A histidine at the end of a helix, with a stretch of loop just beyond it, distinguishes the site considered here on a DUF2058 family protein from Moraxellaceae. The binder is a nanobody. All structures and judgments of binding below come from computation, and none from experiment.

Target sequence: CIRDRASIIQMIKQHKIVDFAGDVAYQFIDENKIKKVYLSQQVYNALVTGSLVIAKDQDQYAYLPKALAEKIDQKMKGFILINNAEKNEQTTDEEDPYAVYVIPDDLMW

Starting nanobody: DVQLQESGGGLVQAGGSLRLSCAASGSASDFFYLGWWRQAPGKEREFVARIYDNGIIELADSVKGRFTISIDSAENTLALQMNRLKPEDTAVYYCFAFDDDDYWGQGTQVTVSS

Computed backbone of the complex, before any changes:
């Protein structure tokens, strides 16, 4: 519903992390493409542990607390990326951060 | 059901300090973040500071280096330490908690005289 979509967009704008930019590279998958952002160490660590989740509003990324992101996703699909934190928890602290990547390829080339 | 109660406001001379506290009662749920907003006469309510459940802290640019937000886990209270106060910091300060619903305190007046 258009009203519900506008309400969710406002919620993301009001509650997203603002001071996220920094020097630490973080890679994630969006629509089967690898994306890279540069984050503060604190935001990077929170994404890795899963306490923050990536949301997408059109072509903009936002970083939200996990519990809020889950409630948004329950209200309407399409704003919350299926984050890589669940895959990171399958490995040790020395885990391969790229283990959850889906690398697009053409097996017929 | 959550109730927020602020304390610590008052009158202080420019350059002085105040410490605001906010106690929460009646809540069994974890908040996504806690914070402080303020509203000066004739102006819209503006963000001052917040602390997320993962420990991330954000401060408004106008208060960076002067204000500190913290949680006192022993007293289960949210605090705002305000140093080097300026007359433009004069406002009603509101405690805020968010857990999918918005919870606001009643507000406490801070007045900074020159």
């Amino acid at each position: 519903c258009i009203r519900d979509r506008a309400s969710i967009i406002q919620m993301i704008k009001q509650h997203k992390i603002v001071d996220f930019a920094g020097d630490v590279a973080y890679q994630f998958i969006d629509e089967n493409k690898i994306k890279k952002v540069y984050l503060s160490q604190q935001v990077y660590n929170a994404l890795v542990t899963g306490s923050l989740v990536i949301a997408k509003d059109q072509d903009q990324y936002a970083y939200l607390p996990k519990a809020l992101a889950e409630k948004i996703d329950q209200k309407m699909k399409g704003f919350i990326l299926i984050n890589n934190a669940e895959k990171n928890e399958q490995t040790t602290d020395e885990e391969d951060p790229y283990a959850v990547y889906v690398i697009p390829d053409d097996l017929m080339w | 059901d959550v109730q927020l109660q602020e304390s610590g406001g008052g009158l202080v001379q420019a350059g002085g300090s105040l410490r605001l506290s906010c106690a929460a009662s009646g809540s069994a749920s974890d908040f996504f973040y806690l914070g402080w907003w303020r509203q000066a006469p004739g102006k819209e309510r503006e963000f001052v500071a917040r602390i997320y459940d993962n420990g991330i802290i954000e401060l408004a640019d106008s208060v960076k280096g002067r204000f500190t937000i913290s949680i006192d886990s022993a007293e289960n209270t949210l605090a705002l330490q305000m140093n080097r106060l300026k007359p433009e910091d004069t406002a009603v300060y509101y405690c805020f908690a968010f857990d999918d619903d918005d919870y606001w305190g009643q507000g406490t007046q801070v007045t900074v005289s020159s």

Numbering is sequential along each chain, and residues belong to the nanobody unless assigned to the target. Initially, Tyr33 of CDR1 and Phe98 of CDR3 meet that histidine, target His15, while CDR2 follows the target loop from Lys16 to Asp19. Each candidate is made from, and compared with, the working design, meaning the best so far.

The first candidate, Asp100Lys, reverses the charge of a CDR3 residue lying against target Lys71. It is predicted to bind worse and is discarded. No reliable pose emerges, though repulsion between the lysines is a plausible cause.

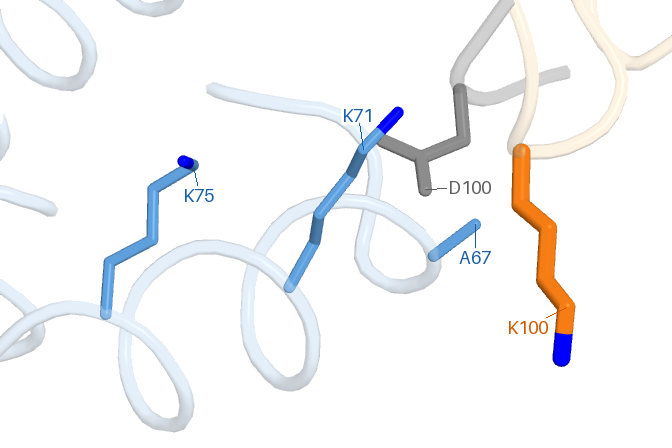
Asp100Lys near target Lys71 and Lys75, with the old side chain gray, the new one orange and target residues blue. These views use one predicted model apiece and draw its polar contacts as dashes; the text counts only contacts that most of the models share.

Glu58Asp shortens a CDR2 residue that touches target Ile17 and Val18 and hydrogen-bonds to the target backbone at Val18 and Asp19, close to the latter's negative charge. The mutation is predicted to stabilize the complex greatly and is carried forward. Aspartate keeps the packing and bonds without the close approach of like charges, which probably explains the gain. Phe47 also reaches target Val18, and Tyr52 bonds to the backbone of target Ile17.

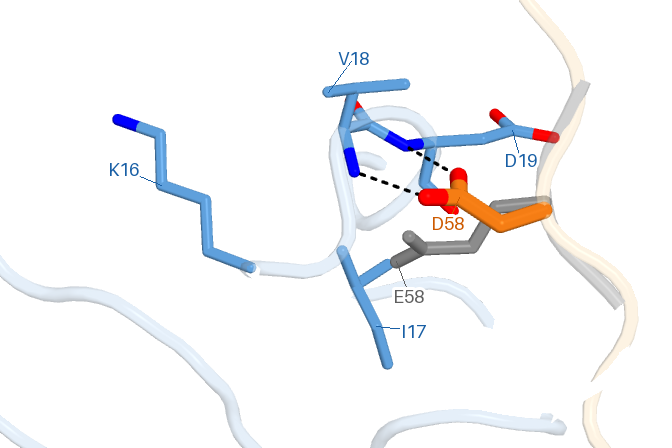
Glu58Asp beside target Ile17, Val18 and Asp19, with the old binder laid onto the new pose.

Asn54Asp and Ile56Gly come together in CDR2, where Asn54 bonds to the backbone of target Ser51 and Ile56 rests on target Gln42 and Leu52. The pair is predicted to be severely damaging. The complex cannot be modelled confidently; glycine's lack of a side chain or the added charge could be responsible.

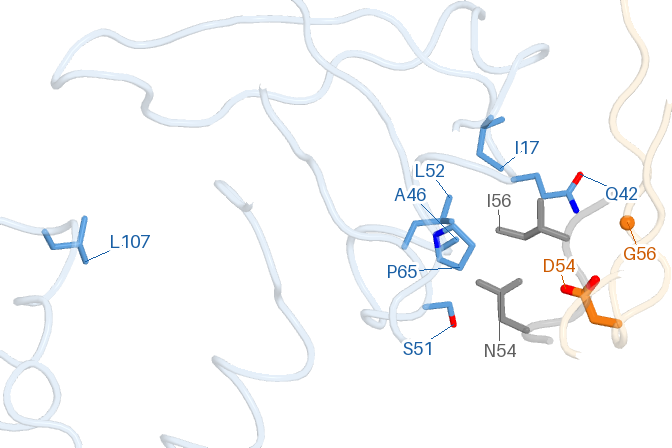
Asn54Asp and Ile56Gly near target Gln42, Ser51 and Leu52.

Phe32His alters a CDR1 ring that contacts target Ala67, Leu68 and Lys71. Predicted binding is far worse. The smaller, more polar histidine retains only Ala67, and Tyr52 and Asn54 lose bonds to the target backbone, suggesting that in this setting the disturbance spreads to CDR2.

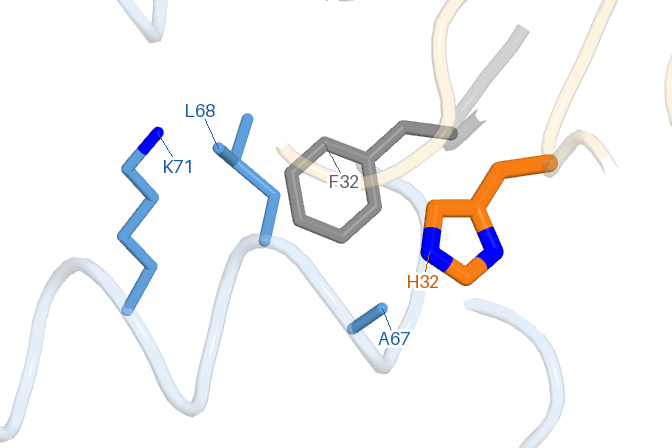
Phe32His beside target Ala67, Leu68 and Lys71.

Asp58Asn, Leu59Val and Phe96Trp change the aspartate bonded to the target loop, a neighbour that grazes target Val18 and Asp19, and a CDR3 ring against target His15. Together they are predicted to destabilize the complex greatly. The pose is uncertain, although asparagine may accept backbone hydrogen bonds less well than aspartate.

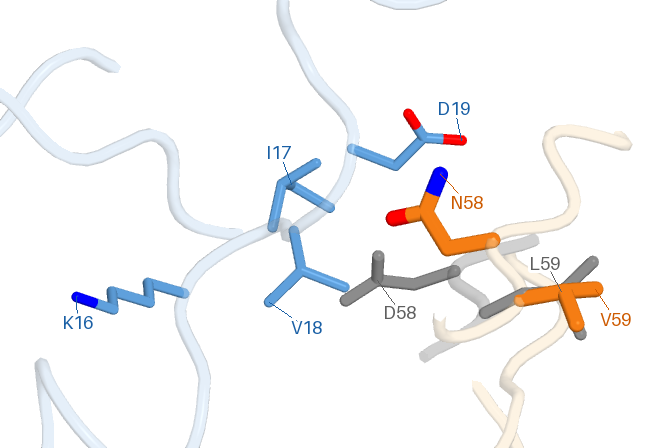
Asp58Asn and Leu59Val along the target loop from Lys16 to Asp19.

Phe32His returns with Ala28Val, at a position without steady target contact, and Ile56Leu, at the position touching target Gln42 and Leu52. The combination is predicted to be tolerated, with essentially no change, and is not adopted. Val28 stays uninvolved, His32 keeps target Ala67, and Leu56 trades target Leu52 for Val43. New contacts of Tyr33 with target Pro65, and of Trp37 and Phe96 with target Gln14, may offset the cost of histidine.

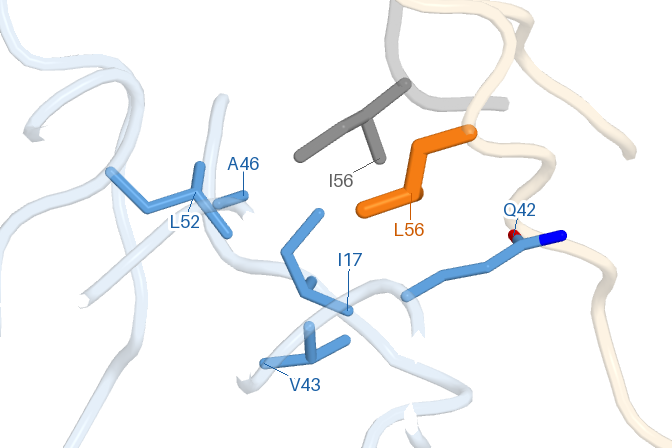
Ile56Leu near target Gln42, Val43 and Leu52.

Asn54Ile removes the amide that bonds to target Ser51. This candidate is predicted to bind far worse. Isoleucine lies against target Ser51 and Leu52, but the bond is gone, as are two of Tyr52's backbone bonds and a salt bridge from Asp100 to target Lys75. The added packing apparently cannot repay these losses.

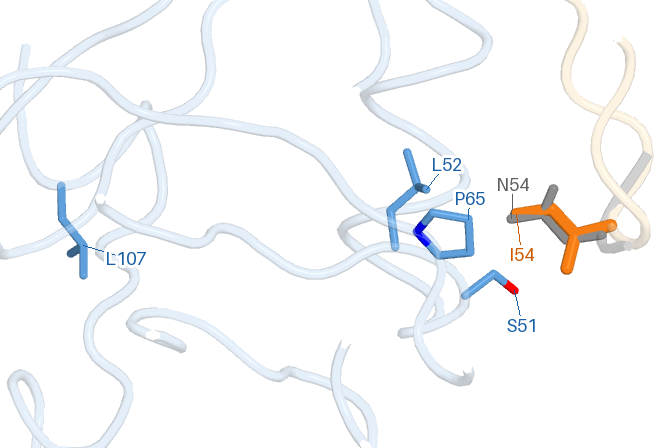
Asn54Ile beside target Ser51 and Leu52.

Phe32Trp, Ile56Met and Phe98Glu replace two rings that share target Leu68, along with the isoleucine on target Gln42 and Leu52. Severe damage is predicted. Met56 preserves its contacts, but Trp32 loses target Lys71, Glu98 loses target Leu68, and several CDR2 hydrogen bonds disappear. Placing a charge beside a hydrophobic patch may contribute.

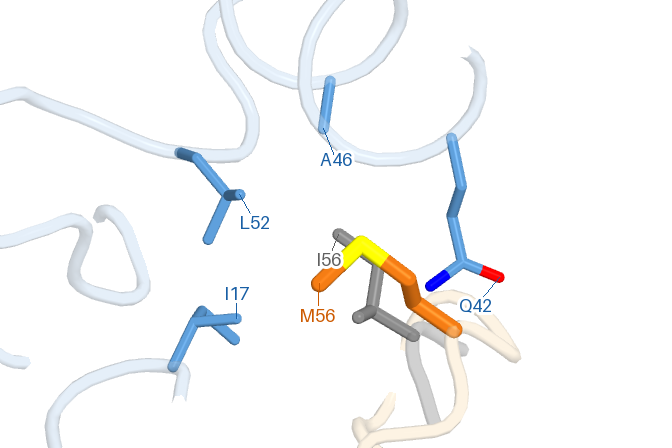
Ile56Met near target Gln42 and Leu52.

Arg50Tyr and Phe98Ser alter two residues touching target His15; the CDR2 arginine also bonds to the target backbone at Gln14 and Lys16. The pair is predicted to destabilize the complex strongly. No dependable structure is available, but tyrosine is unlikely to reproduce those bonds, and serine offers little packing surface.

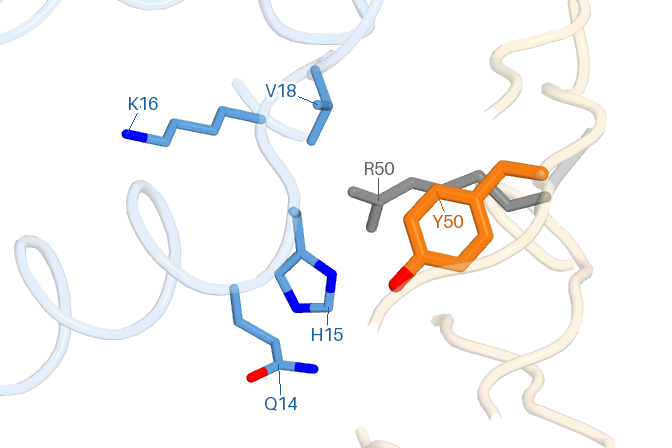
Arg50Tyr beside target Gln14, His15 and Lys16.

Ile56Leu is next tried alone, rebranching the side chain on target Gln42 and Leu52. It is predicted to bind worse. Leucine keeps both partners and adds target Ile17, so the contacts do not explain the result.

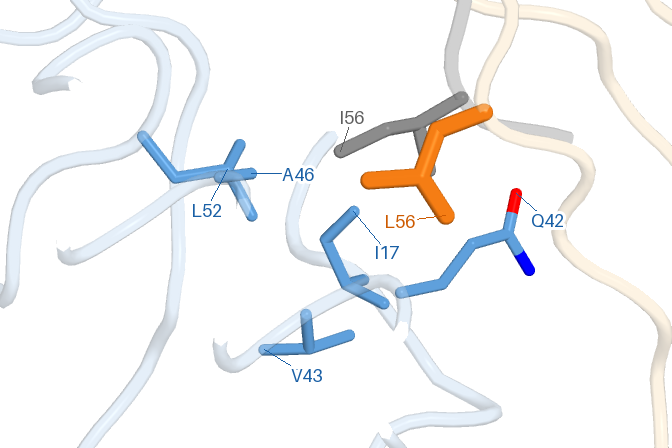
Ile56Leu among target Ile17, Gln42 and Leu52.

Asn54Tyr, Asp58Ala and Phe98Asp affect, respectively, the bond to target Ser51, the bonds to the target loop, and the contacts with target His15 and Leu68. Binding is predicted to be much worse. With the pose unresolved, the cause remains open, though alanine has no carboxylate to offer the loop.

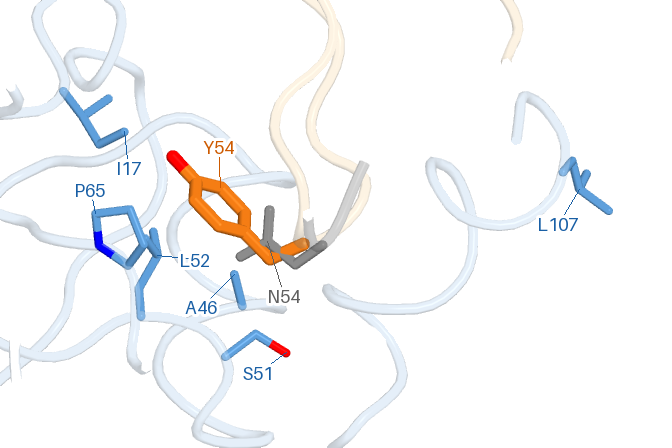
Asn54Tyr near target Ala46, Ser51 and Leu52.

Phe32His, Tyr52Phe and Asn54Phe change the ring on target Ala67, Leu68 and Lys71 and remove polar groups bonded to the target backbone at His15 to Ile17 and at Ser51. The combination is predicted to be advantageous and becomes the working design. His32 again touches only target Ala67, Phe52 stays on target Ile17 and Pro65, and Phe54 spreads over target Ala46, Ser51 and Leu52. Asp100 and Asp102 gain hydrogen bonds to target Lys71 and His15, respectively. These additions may outweigh the lost bonds, but no single mutation can be credited.

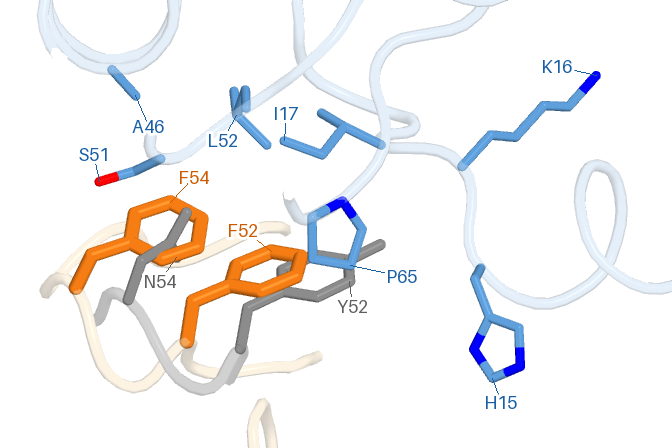
Tyr52Phe and Asn54Phe with target Ile17, Ala46, Ser51, Leu52 and Pro65.

Phe54Arg puts a flexible, charged side chain in place of the ring covering target Ala46, Ser51 and Leu52. It is predicted to destabilize the complex. Arginine merely brushes target Ser51, and Asp102 loses its bond to target His15; the largely nonpolar patch probably suits a ring better.

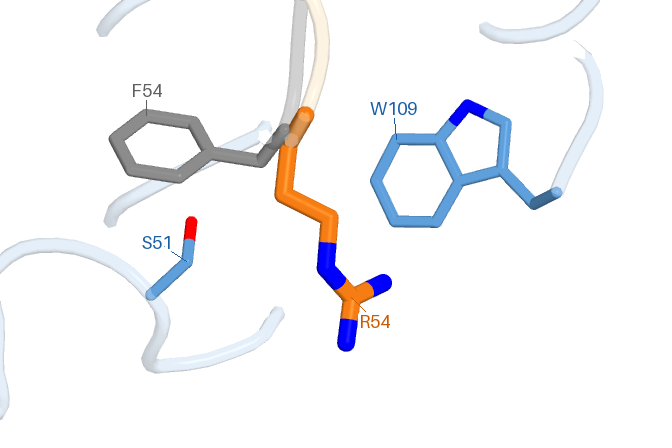
Phe54Arg near target Ser51 and Trp109, with the old binder laid onto the new pose.

Phe52Ile and Ile57Thr replace the ring on target Ile17 and Pro65 and a CDR2 residue that scarcely reaches target Gln42. The candidate is predicted to bind better, and both mutations are kept. Ile52 retains target Pro65, while the backbone of Thr57 bonds to target Gln42. Tyr33 gains target Pro65, Trp37 meets target His15 and Asp53 bonds to target Ser51, although His32 and Phe54 give up contacts. The benefit may come from this wider resettling.

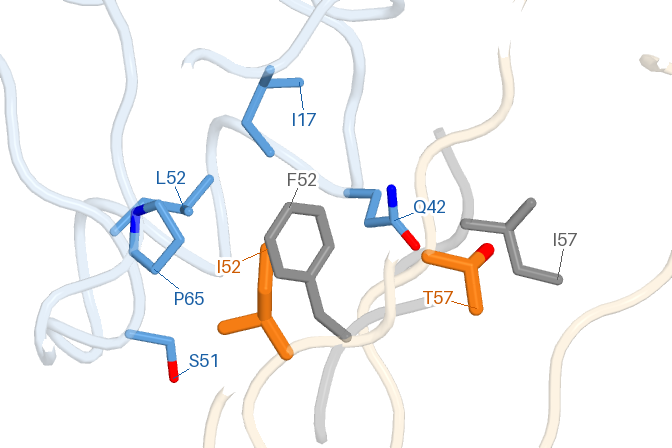
Phe52Ile and Ile57Thr near target Ile17, Gln42 and Pro65.

Tyr33Asn shrinks a residue that bonds to target His15 and lies against both it and target Pro65. The mutation is predicted to be damaging. Asparagine keeps the bond but loses the packing, and Trp37 and Asp53 lose contacts too, suggesting that the ring matters beyond its hydrogen bond.

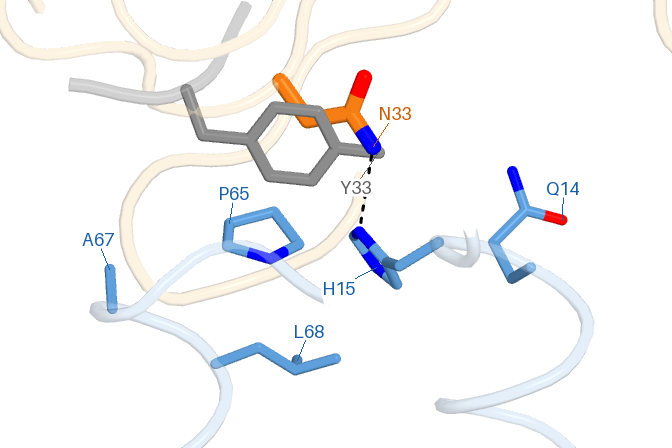
Tyr33Asn beside target His15 and Pro65.

Tyr33Leu, Asp53Glu and Asp100Leu change the same tyrosine, the CDR2 aspartate bonded to target Ser51, and an aspartate near target Glu70 whose backbone bonds to target Lys71. Far worse binding is predicted. Leu33 only skims its partners and Glu53 finds no steady contact. These losses probably outweigh any relief of repulsion by Leu100, which keeps the backbone bond.

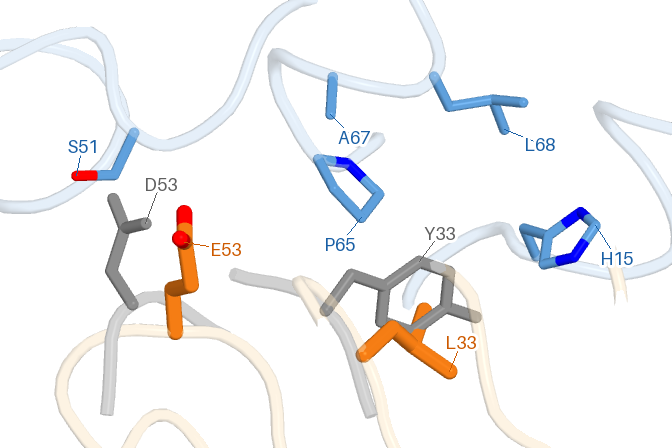
Tyr33Leu and Asp53Glu near target His15, Ser51 and Pro65.

Asp53Leu, Asp58Met and Phe96Met replace the aspartates bonded to target Ser51 and the target loop, together with a ring on target His15. They are predicted to destabilize the complex severely. The binder cannot be placed with confidence; the loss of both carboxylates is a plausible reason.

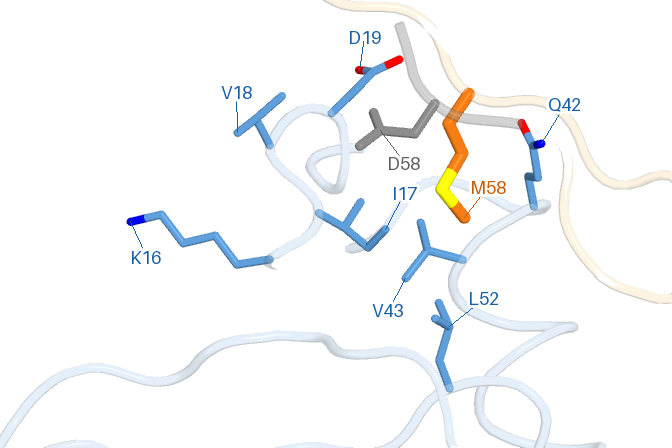
Asp58Met beside target Ile17, Val18 and Asp19.

The best design overall therefore carries Phe32His, Tyr52Ile, Asn54Phe, Ile57Thr and Glu58Asp. Its interface is modelled confidently, and it is predicted to bind far better than the starting nanobody.

Final nanobody: DVQLQESGGGLVQAGGSLRLSCAASGSASDFHYLGWWRQAPGKEREFVARIIDFGITDLADSVKGRFTISIDSAENTLALQMNRLKPEDTAVYYCFAFDDDDYWGQGTQVTVSS

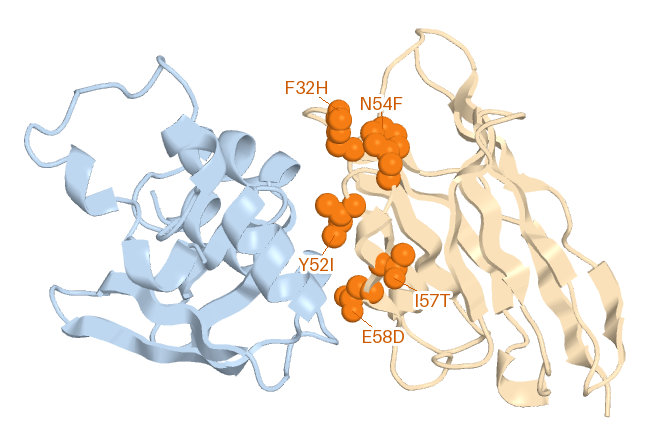
The final complex, with the target pale blue, the binder pale orange and side chains that differ from the start as orange spheres.

For this target, the predictions favor surrounding its His15 with aromatic side chains, here Tyr33, Trp37 and Phe96, while Arg50 bonds to the adjacent target backbone and Phe98 covers target Ala67, Leu68 and Lys71. The clearest single preference is aspartate at position 58, which bonds to the target loop without crowding target Asp19, itself paired with framework Lys64. Elsewhere in CDR2, the favored arrangement has isoleucines at 52 and 56 against target Pro65 and Gln42, respectively, with hydrogen bonds from Asp53 and the backbone of Thr57. Phenylalanine is preferred to arginine at 54, although hydrophobicity alone does not suffice there, and the changes kept at 32, 52, 54 and 57 are supported only in combination. The predictions argue against losing the ring at 33, introducing histidine alone at 32 or placing lysine at 100, and, on the less direct evidence of combined mutations, against giving up Arg50, Asp53, Asp58 or Phe98.